Client: The target is the ribonuclease P protein component from candidate phyla bacteria.

Target sequence: MIAKKHRFYGQGGIRYINRKGSTVRGSLFTVRYVPNKRPASYRAAVVVSKKVTKSAPKRNRIRRRLYELMRTEMGARVLGYDIVIIVFSDKLATMPPQELKAHLSEVLAQVGATS

Starting binder: QEEEEELERIREEFDFTAFDENGKEIAQFEGGTLTVPDPESAYFVAFILSFLRELLEEEEEEQ

Predicted structure:
Amino acid sequence: MIAKKHRFYGQGGIRYINRKGSTVRGSLFTVRYVPNKRPASYRAAVVVSKKVTKSAPKRNRIRRRLYELMRTEMGARVLGYDIVIIVFSDKLATMPPQELKAHLSEVLAQVGATS
Amino acid sequence: QEEEEELERIREEFDFTAFDENGKEIAQFEGGTLTVPDPESAYFVAFILSFLRELLEEEEEEQ
Repeated sequence: MIAKKHRFYGQGGIRYINRKGSTVRGSLFTVRYVPNKRPASYRAAVVVSKKVTKSAPKRNRIRRRLYELMRTEMGARVLGYDIVIIVFSDKLATMPPQELKAHLSEVLAQVGATS
Repeated sequence: QEEEEELERIREEFDFTAFDENGKEIAQFEGGTLTVPDPESAYFVAFILSFLRELLEEEEEEQ
């Protein structure tokens, strides 16, 4: 049983909690998502921490590889959602394409999964 | 004003690109400036920034 807190504001606090959304953890990256109001649309962000690699070319390559997968193959899995992909490994820059697809596909298959 | 300081901290720690289902980039880094081209994109950018702020706080604690 959780006690009600005095910091809990009505709409503002509840929306903040709801806007944390849902999280799907993969071995190399994590996806957070929330429903949007556009069932035929999505928006996505690819975030790479500079702690993952100091090499800007590597970070750009990671973002480009994930951008292309979303654009060409995986975006249909997340229609109706806004998603943020957080990268925790620089292996995504050089991983064989088949492995990259498999990791991303596994995580995105869980977006919007049942309650 | 406080949002600009938080944005600068996020830029110092993260690189990000945001795009829509048509492949259009809807948030960009150039010279430390974040551009949001239309009001509908602003909601998504706010979601990104809110999440990154939480990540900075939570990951430091777990370290």

Consultant: All structures and effects discussed here are predictions from models, untested by experiment.

Client: Is binding lost with T17V and S41T?

Consultant: No, predicted binding is preserved. On the binder's first strand, V17 keeps the backbone pairing with target V46 but lacks threonine's hydroxyl for bonding to target R63, so that bond looks dispensable. Binder position 41, in the second helix, only grazes target R43 either way.

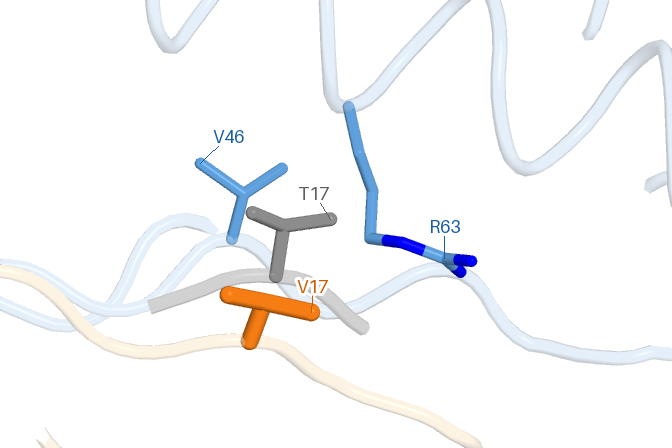
T17V beside target V46 and R63, with the old side chain gray, the new one orange and target residues blue. In every panel, a dashed line is a polar contact in that particular model; a bond that most other predictions lack is treated as absent in the text.

Client: Do D15E, F19M and L55I improve complementarity at the interface?

Consultant: No, modelled binding is essentially unchanged. On the first strand, E15 keeps the salt bridges to target R59 and R63 and reaches K50. M19 gains target R71 but gives up the phenylalanine's contacts with Y42 and V46, so gains and losses may cancel. In the second helix, I55 still meets target I86.

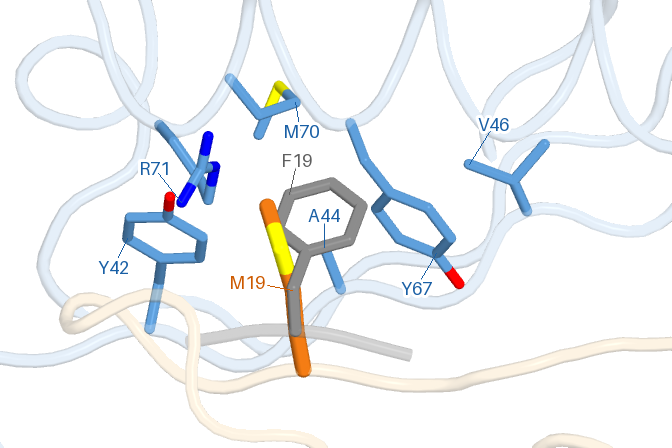
F19M with target Y42, A44, V46, Y67, M70 and R71.

Client: Do I48F and E54F, in the second helix, strengthen binding?

Consultant: No, predicted binding stays about the same. The larger F48 reaches beyond target A45 to V47 and V84, while the uncharged F54 forfeits a salt bridge to target R32. One effect may offset the other.

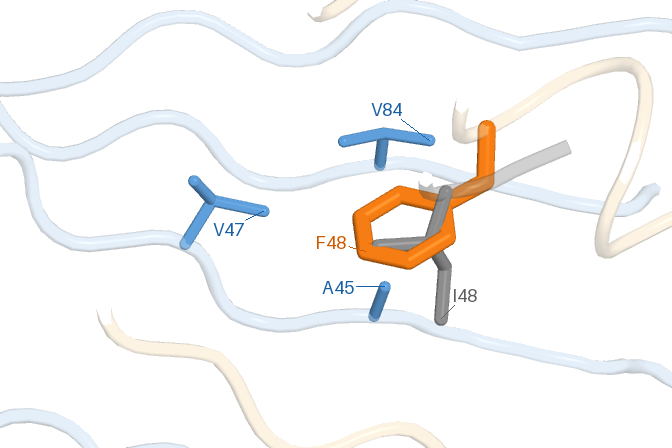
I48F with target A45, V47 and V84.

Client: How does the G23A, L55I variant fare against the parent sequence?

Consultant: It is predicted to fare about equally. In the loop after the first strand, A23 keeps its backbone hydrogen bond to target Y67 and adds nonpolar contact with Y67 and R71. I55 touches target I86, as leucine does. The starting binder remains the parent sequence.

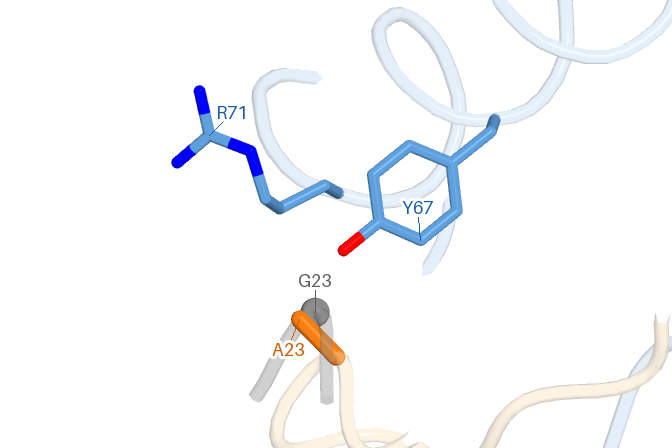
G23A with target Y67 and R71.

Client: Is binding lost with F14H and F47M?

Consultant: Yes, predicted binding declines. On the first strand, H14 still meets target V47 and S49, but is more polar. In the second helix, M47 trades target Y33 and V84 for I17 and D82, perhaps filling that surface less well than a ring. Binder D15 also loses its salt bridge to target R63.

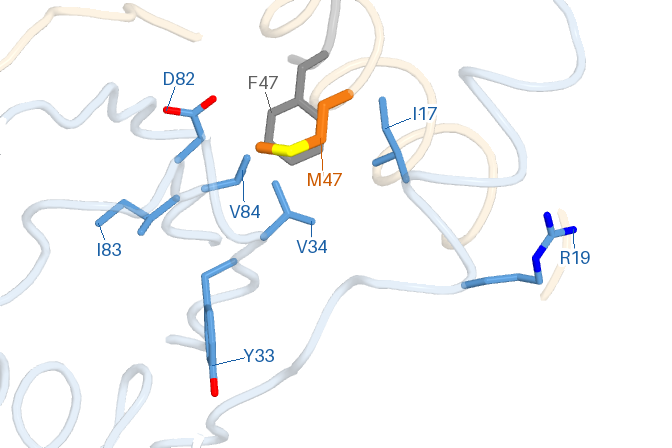
F47M with target I17, R19, Y33, V34, D82, I83 and V84.

Client: Do D15E and F51I improve complementarity?

Consultant: Yes, modelled binding improves, and this becomes the parent sequence. The longer E15 adds target K50 to its salt bridges with R59 and R63, and binder E13 gains contacts with target S49 and K51. In the second helix, I51 keeps the ring's contacts with target R32, V84 and I86. D15E brought no net gain in its earlier combination, so neither replacement can take sole credit.

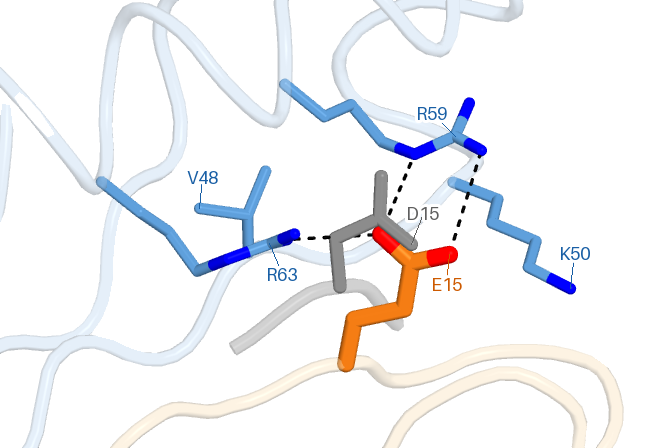
D15E with target V48, K50, R59 and R63.

Client: Do L49I, I51Q and L52N, all in the second helix, strengthen binding?

Consultant: No, predicted binding gets much weaker, and the binder shifts position. Q51 hydrogen-bonds to target R32 but leaves V84, N52 loses target V47, and I49 loses a faint touch on target F8. Polar amides probably suit this valine-rich surface poorly.

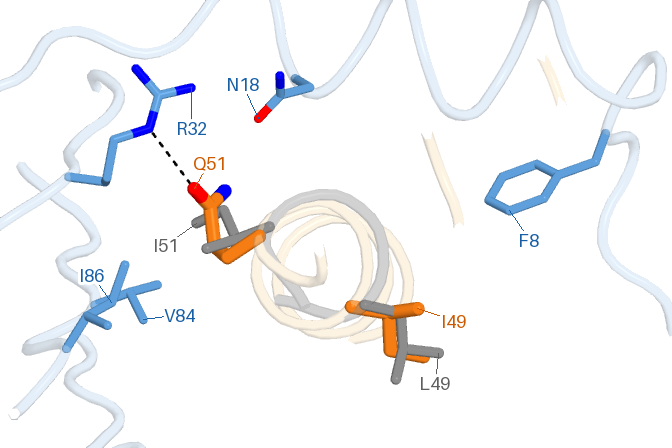
I51Q and L49I with target F8, N18, R32, V84 and I86.

Client: How does the E15D, E21S variant compare with the parent sequence?

Consultant: It fares worse in the prediction. D15 retains both salt bridges but falls short of target K50, and binder E13 loses its added contacts. In the loop, S21 keeps the backbone pairing with target Y42 but drops a hydrogen bond to target S41. Either shortening could be responsible.

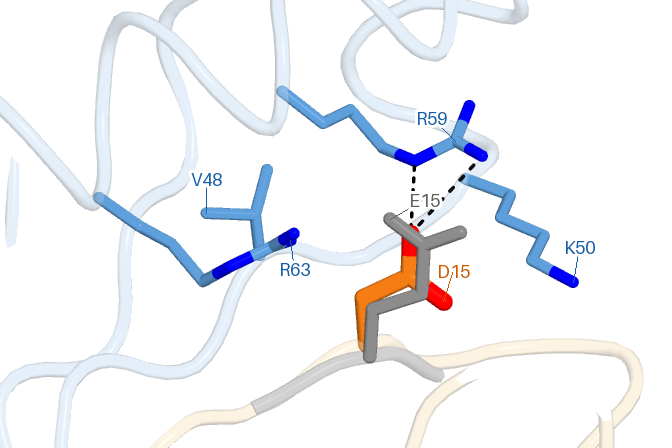
E15D with target V48, K50, R59 and R63.

Client: Is binding lost with E15Q and F19L?

Consultant: Yes, modelled binding declines. Neutral Q15 loses the salt bridges to target R59 and R63 and the backbone pairing with V48. The smaller L19 keeps target Y67 but loses Y42 and M70. Binder T17 also unpairs from target V46, suggesting that the whole strand loosens.

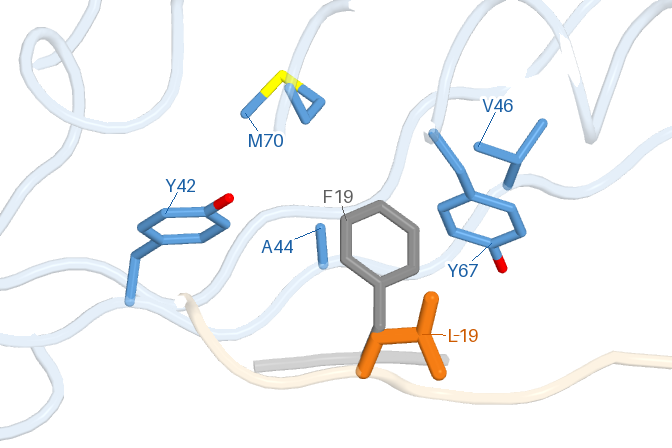
F19L with target Y42, A44, V46, Y67 and M70.

Client: Do D20E, A42I and L55N improve complementarity?

Consultant: No, predicted binding worsens sharply, and the binder has no reliable placement. In the parent sequence, first-strand D20 only brushes target Y42 and R43, L55 brushes target I86, and second-helix A42 has no lasting contact. Such light contacts don't explain the result, though added bulk or polarity might disturb the binder's own fold.

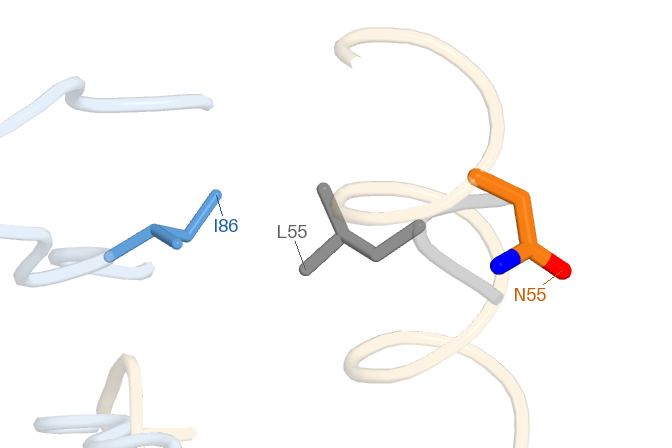
L55N beside target I86, with the variant overlaid on the parent sequence's pose.

Client: Do E3L and E15K strengthen binding?

Consultant: No, binding is expected to get weaker. L3, in the first helix, gains target I14. However, K15 brings a positive charge toward target R59 and R63, and both salt bridges and the pairing with V48 disappear. Repulsion is a plausible cause.

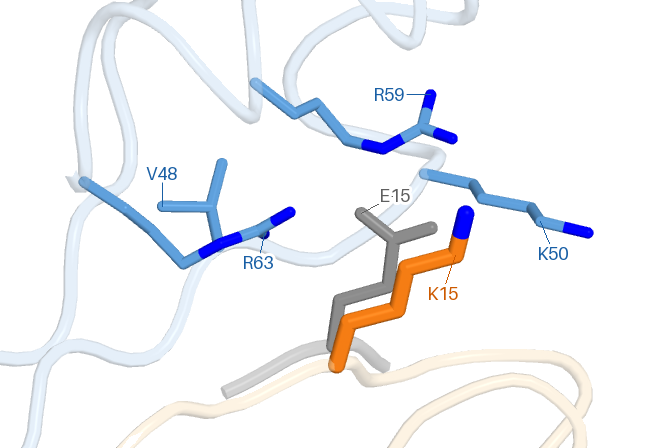
E15K with target V48, K50, R59 and R63.

Client: How does the variant with F14S, E15V and F44W fare?

Consultant: It is predicted to fare far worse, with no dependable binding arrangement. S14 removes the ring that lies against target V47 and S49, and V15 removes the acid. W44 enlarges a second-helix ring already surrounded by target residues, including A44, A45 and I83. Any of these could contribute.

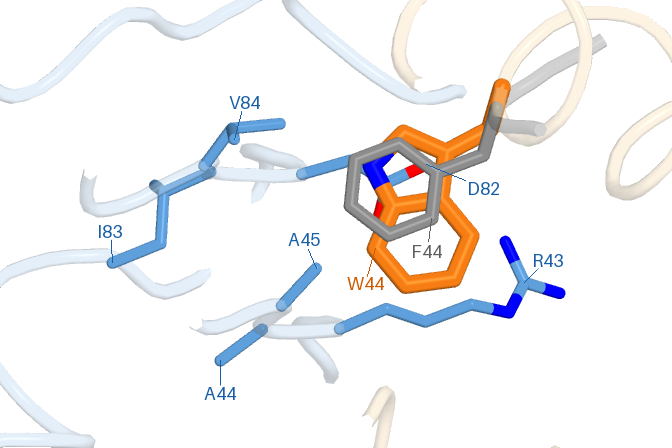
F44W with target R43, A44, A45, D82, I83 and V84.

Client: Is binding lost with F19Y and E30D?

Consultant: Yes, predicted binding declines. Y19 keeps target Y67 but loses Y42 and M70, perhaps because its hydroxyl fits that largely nonpolar site poorly. On the second strand, the shorter D30 loses a salt bridge to target R63, so the cause is uncertain.

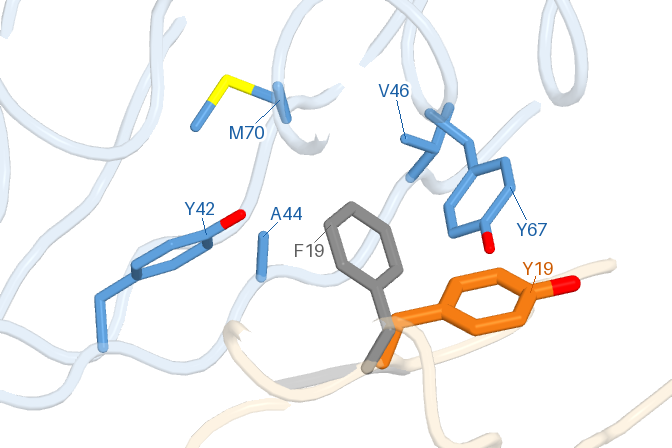
F19Y with target Y42, A44, V46, Y67 and M70.

Client: Do Y43D and F47W, in the second helix, improve complementarity?

Consultant: Yes, modelled binding improves, and both enter the parent sequence. D43 forms a salt bridge with target R43, where tyrosine had no lasting contact. The broader W47 keeps target R32, Y33, V34 and V84 and adds R19 and D82. Both plausibly help, although binder I51 loses target I86.

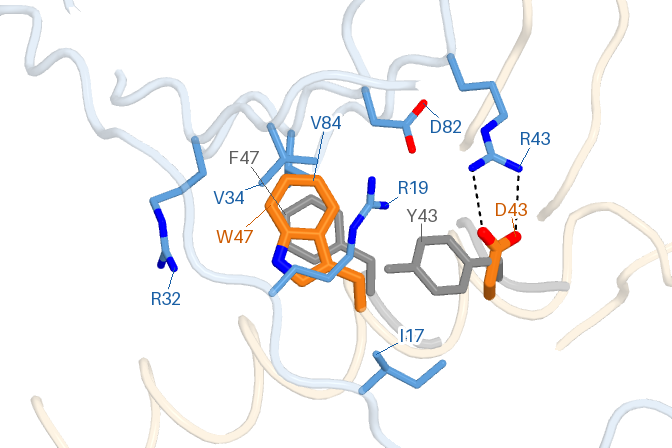
F47W and Y43D with target I17, R19, R32, V34, R43, D82 and V84.

Client: Do F14M and T33W strengthen binding?

Consultant: No, predicted binding stays about the same. M14 keeps target S49 but loses V47, while W33, on the third strand, settles against target K4 and R7, an area threonine only skims. The new contact may compensate for the lost one.

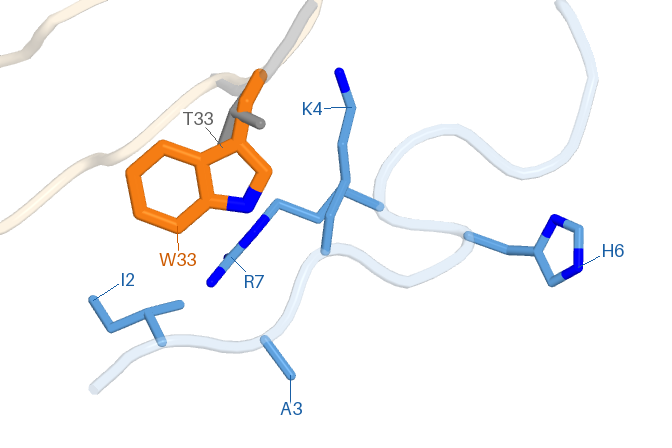
T33W with target I2, A3, K4, H6 and R7.

Client: How does the variant with E3P, E30Q and S41A fare?

Consultant: It is predicted to fare better and becomes the parent sequence. Q30 hydrogen-bonds to target N60, which the glutamate only grazes in the previous parent sequence. P3 lightly touches target Y16, and A41 remains marginal at target R43, though binder E40 gains a backbone hydrogen bond there. The replacements' separate shares are unknown.

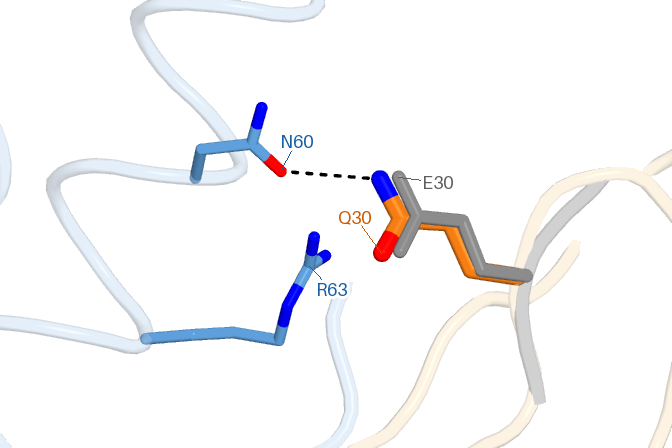
E30Q with target N60 and R63.

Client: Is binding lost with A46L and E59M, in the second helix?

Consultant: No, modelled binding is preserved. L46 keeps alanine's contacts with target R15, Y16 and I17 and adds F8. M59 still lies against target K51 but cannot form the salt bridge, which may cancel any gain.

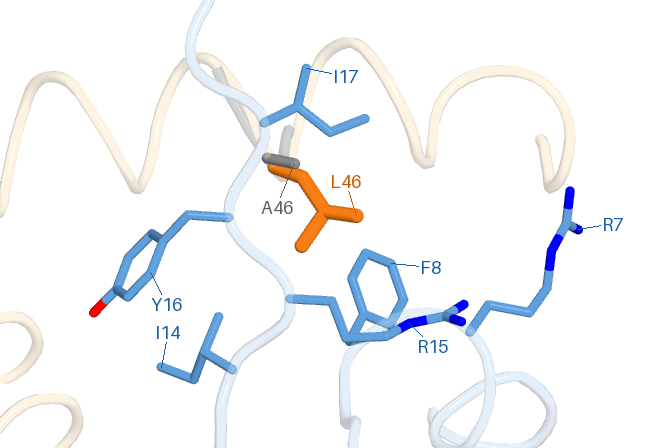
A46L with target R7, F8, I14, R15, Y16 and I17.

Client: Do V36I and A42E improve complementarity?

Consultant: No, predicted binding is about unchanged. Neither binder position, 36 in a loop or 42 in the second helix, has lasting target contact before or after, which probably explains the tolerance. The parent sequence stays as it is.

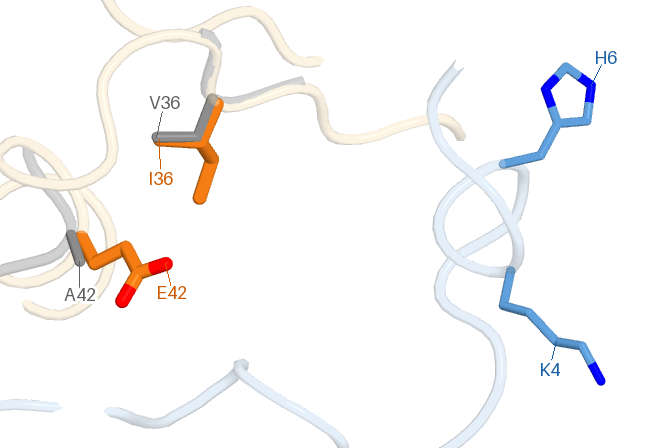
V36I and A42E with target K4 and H6.

Client: Do P3E and W47F strengthen binding?

Consultant: No, predicted binding gets weaker. The smaller F47 loses target R19 and D82, and neighboring binder A46 loses its backbone bond to target I17. E3 loses only a light touch on target Y16. This points toward tryptophan's value without isolating it.

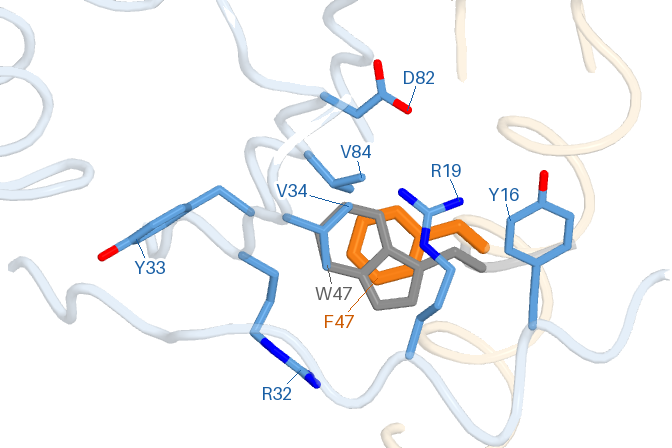
W47F with target Y16, R19, R32, Y33, V34, D82 and V84.

Client: Which design is best overall?

Consultant: The one carrying E3P, D15E, E30Q, S41A, Y43D, F47W and F51I. It is predicted to bind far better than the starting binder, with a confidently modelled interface.

Final binder: QEPEEELERIREEFEFTAFDENGKEIAQFQGGTLTVPDPEAADFVAWILSILRELLEEEEEEQ

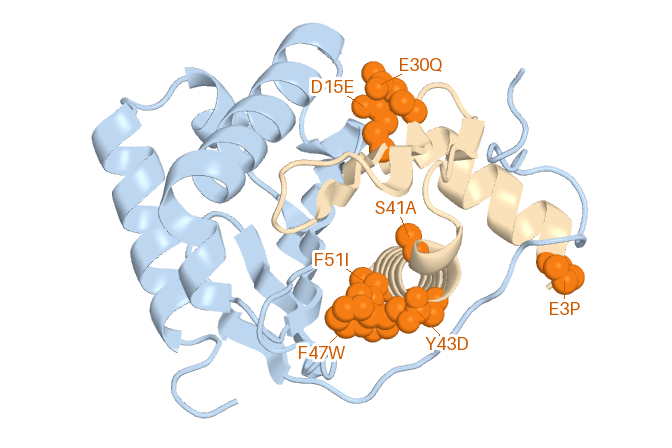
The whole final complex, target pale blue and binder pale orange, with side chains that differ from the start as orange spheres.

Client: What does this target want from a binder?

Consultant: The predictions favor a strand whose backbone pairs with target A44, V46 and V48. Along it, they favor an acid at binder position 15, preferably glutamate, facing target R59 and R63. Phenylalanine suits position 14, against target V47, and position 19, against target Y42, Y67 and M70, although methionine is tolerated at each in the combinations tried.

In the binder's second helix, they favor F44 against target A45 and I83, a broad ring such as W47 spanning target R19, V34 and V84, and nonpolar residues at 48, 51 and 52. Binder D43 and Q30 offer polar partners for target R43 and N60.

The variants predicted to suffer suggest avoiding neutral or positive residues at binder position 15, polar residues at 14, 51 and 52, leucine or tyrosine at 19, and smaller side chains at 47. Because these replacements come in combinations, each warning is an inference.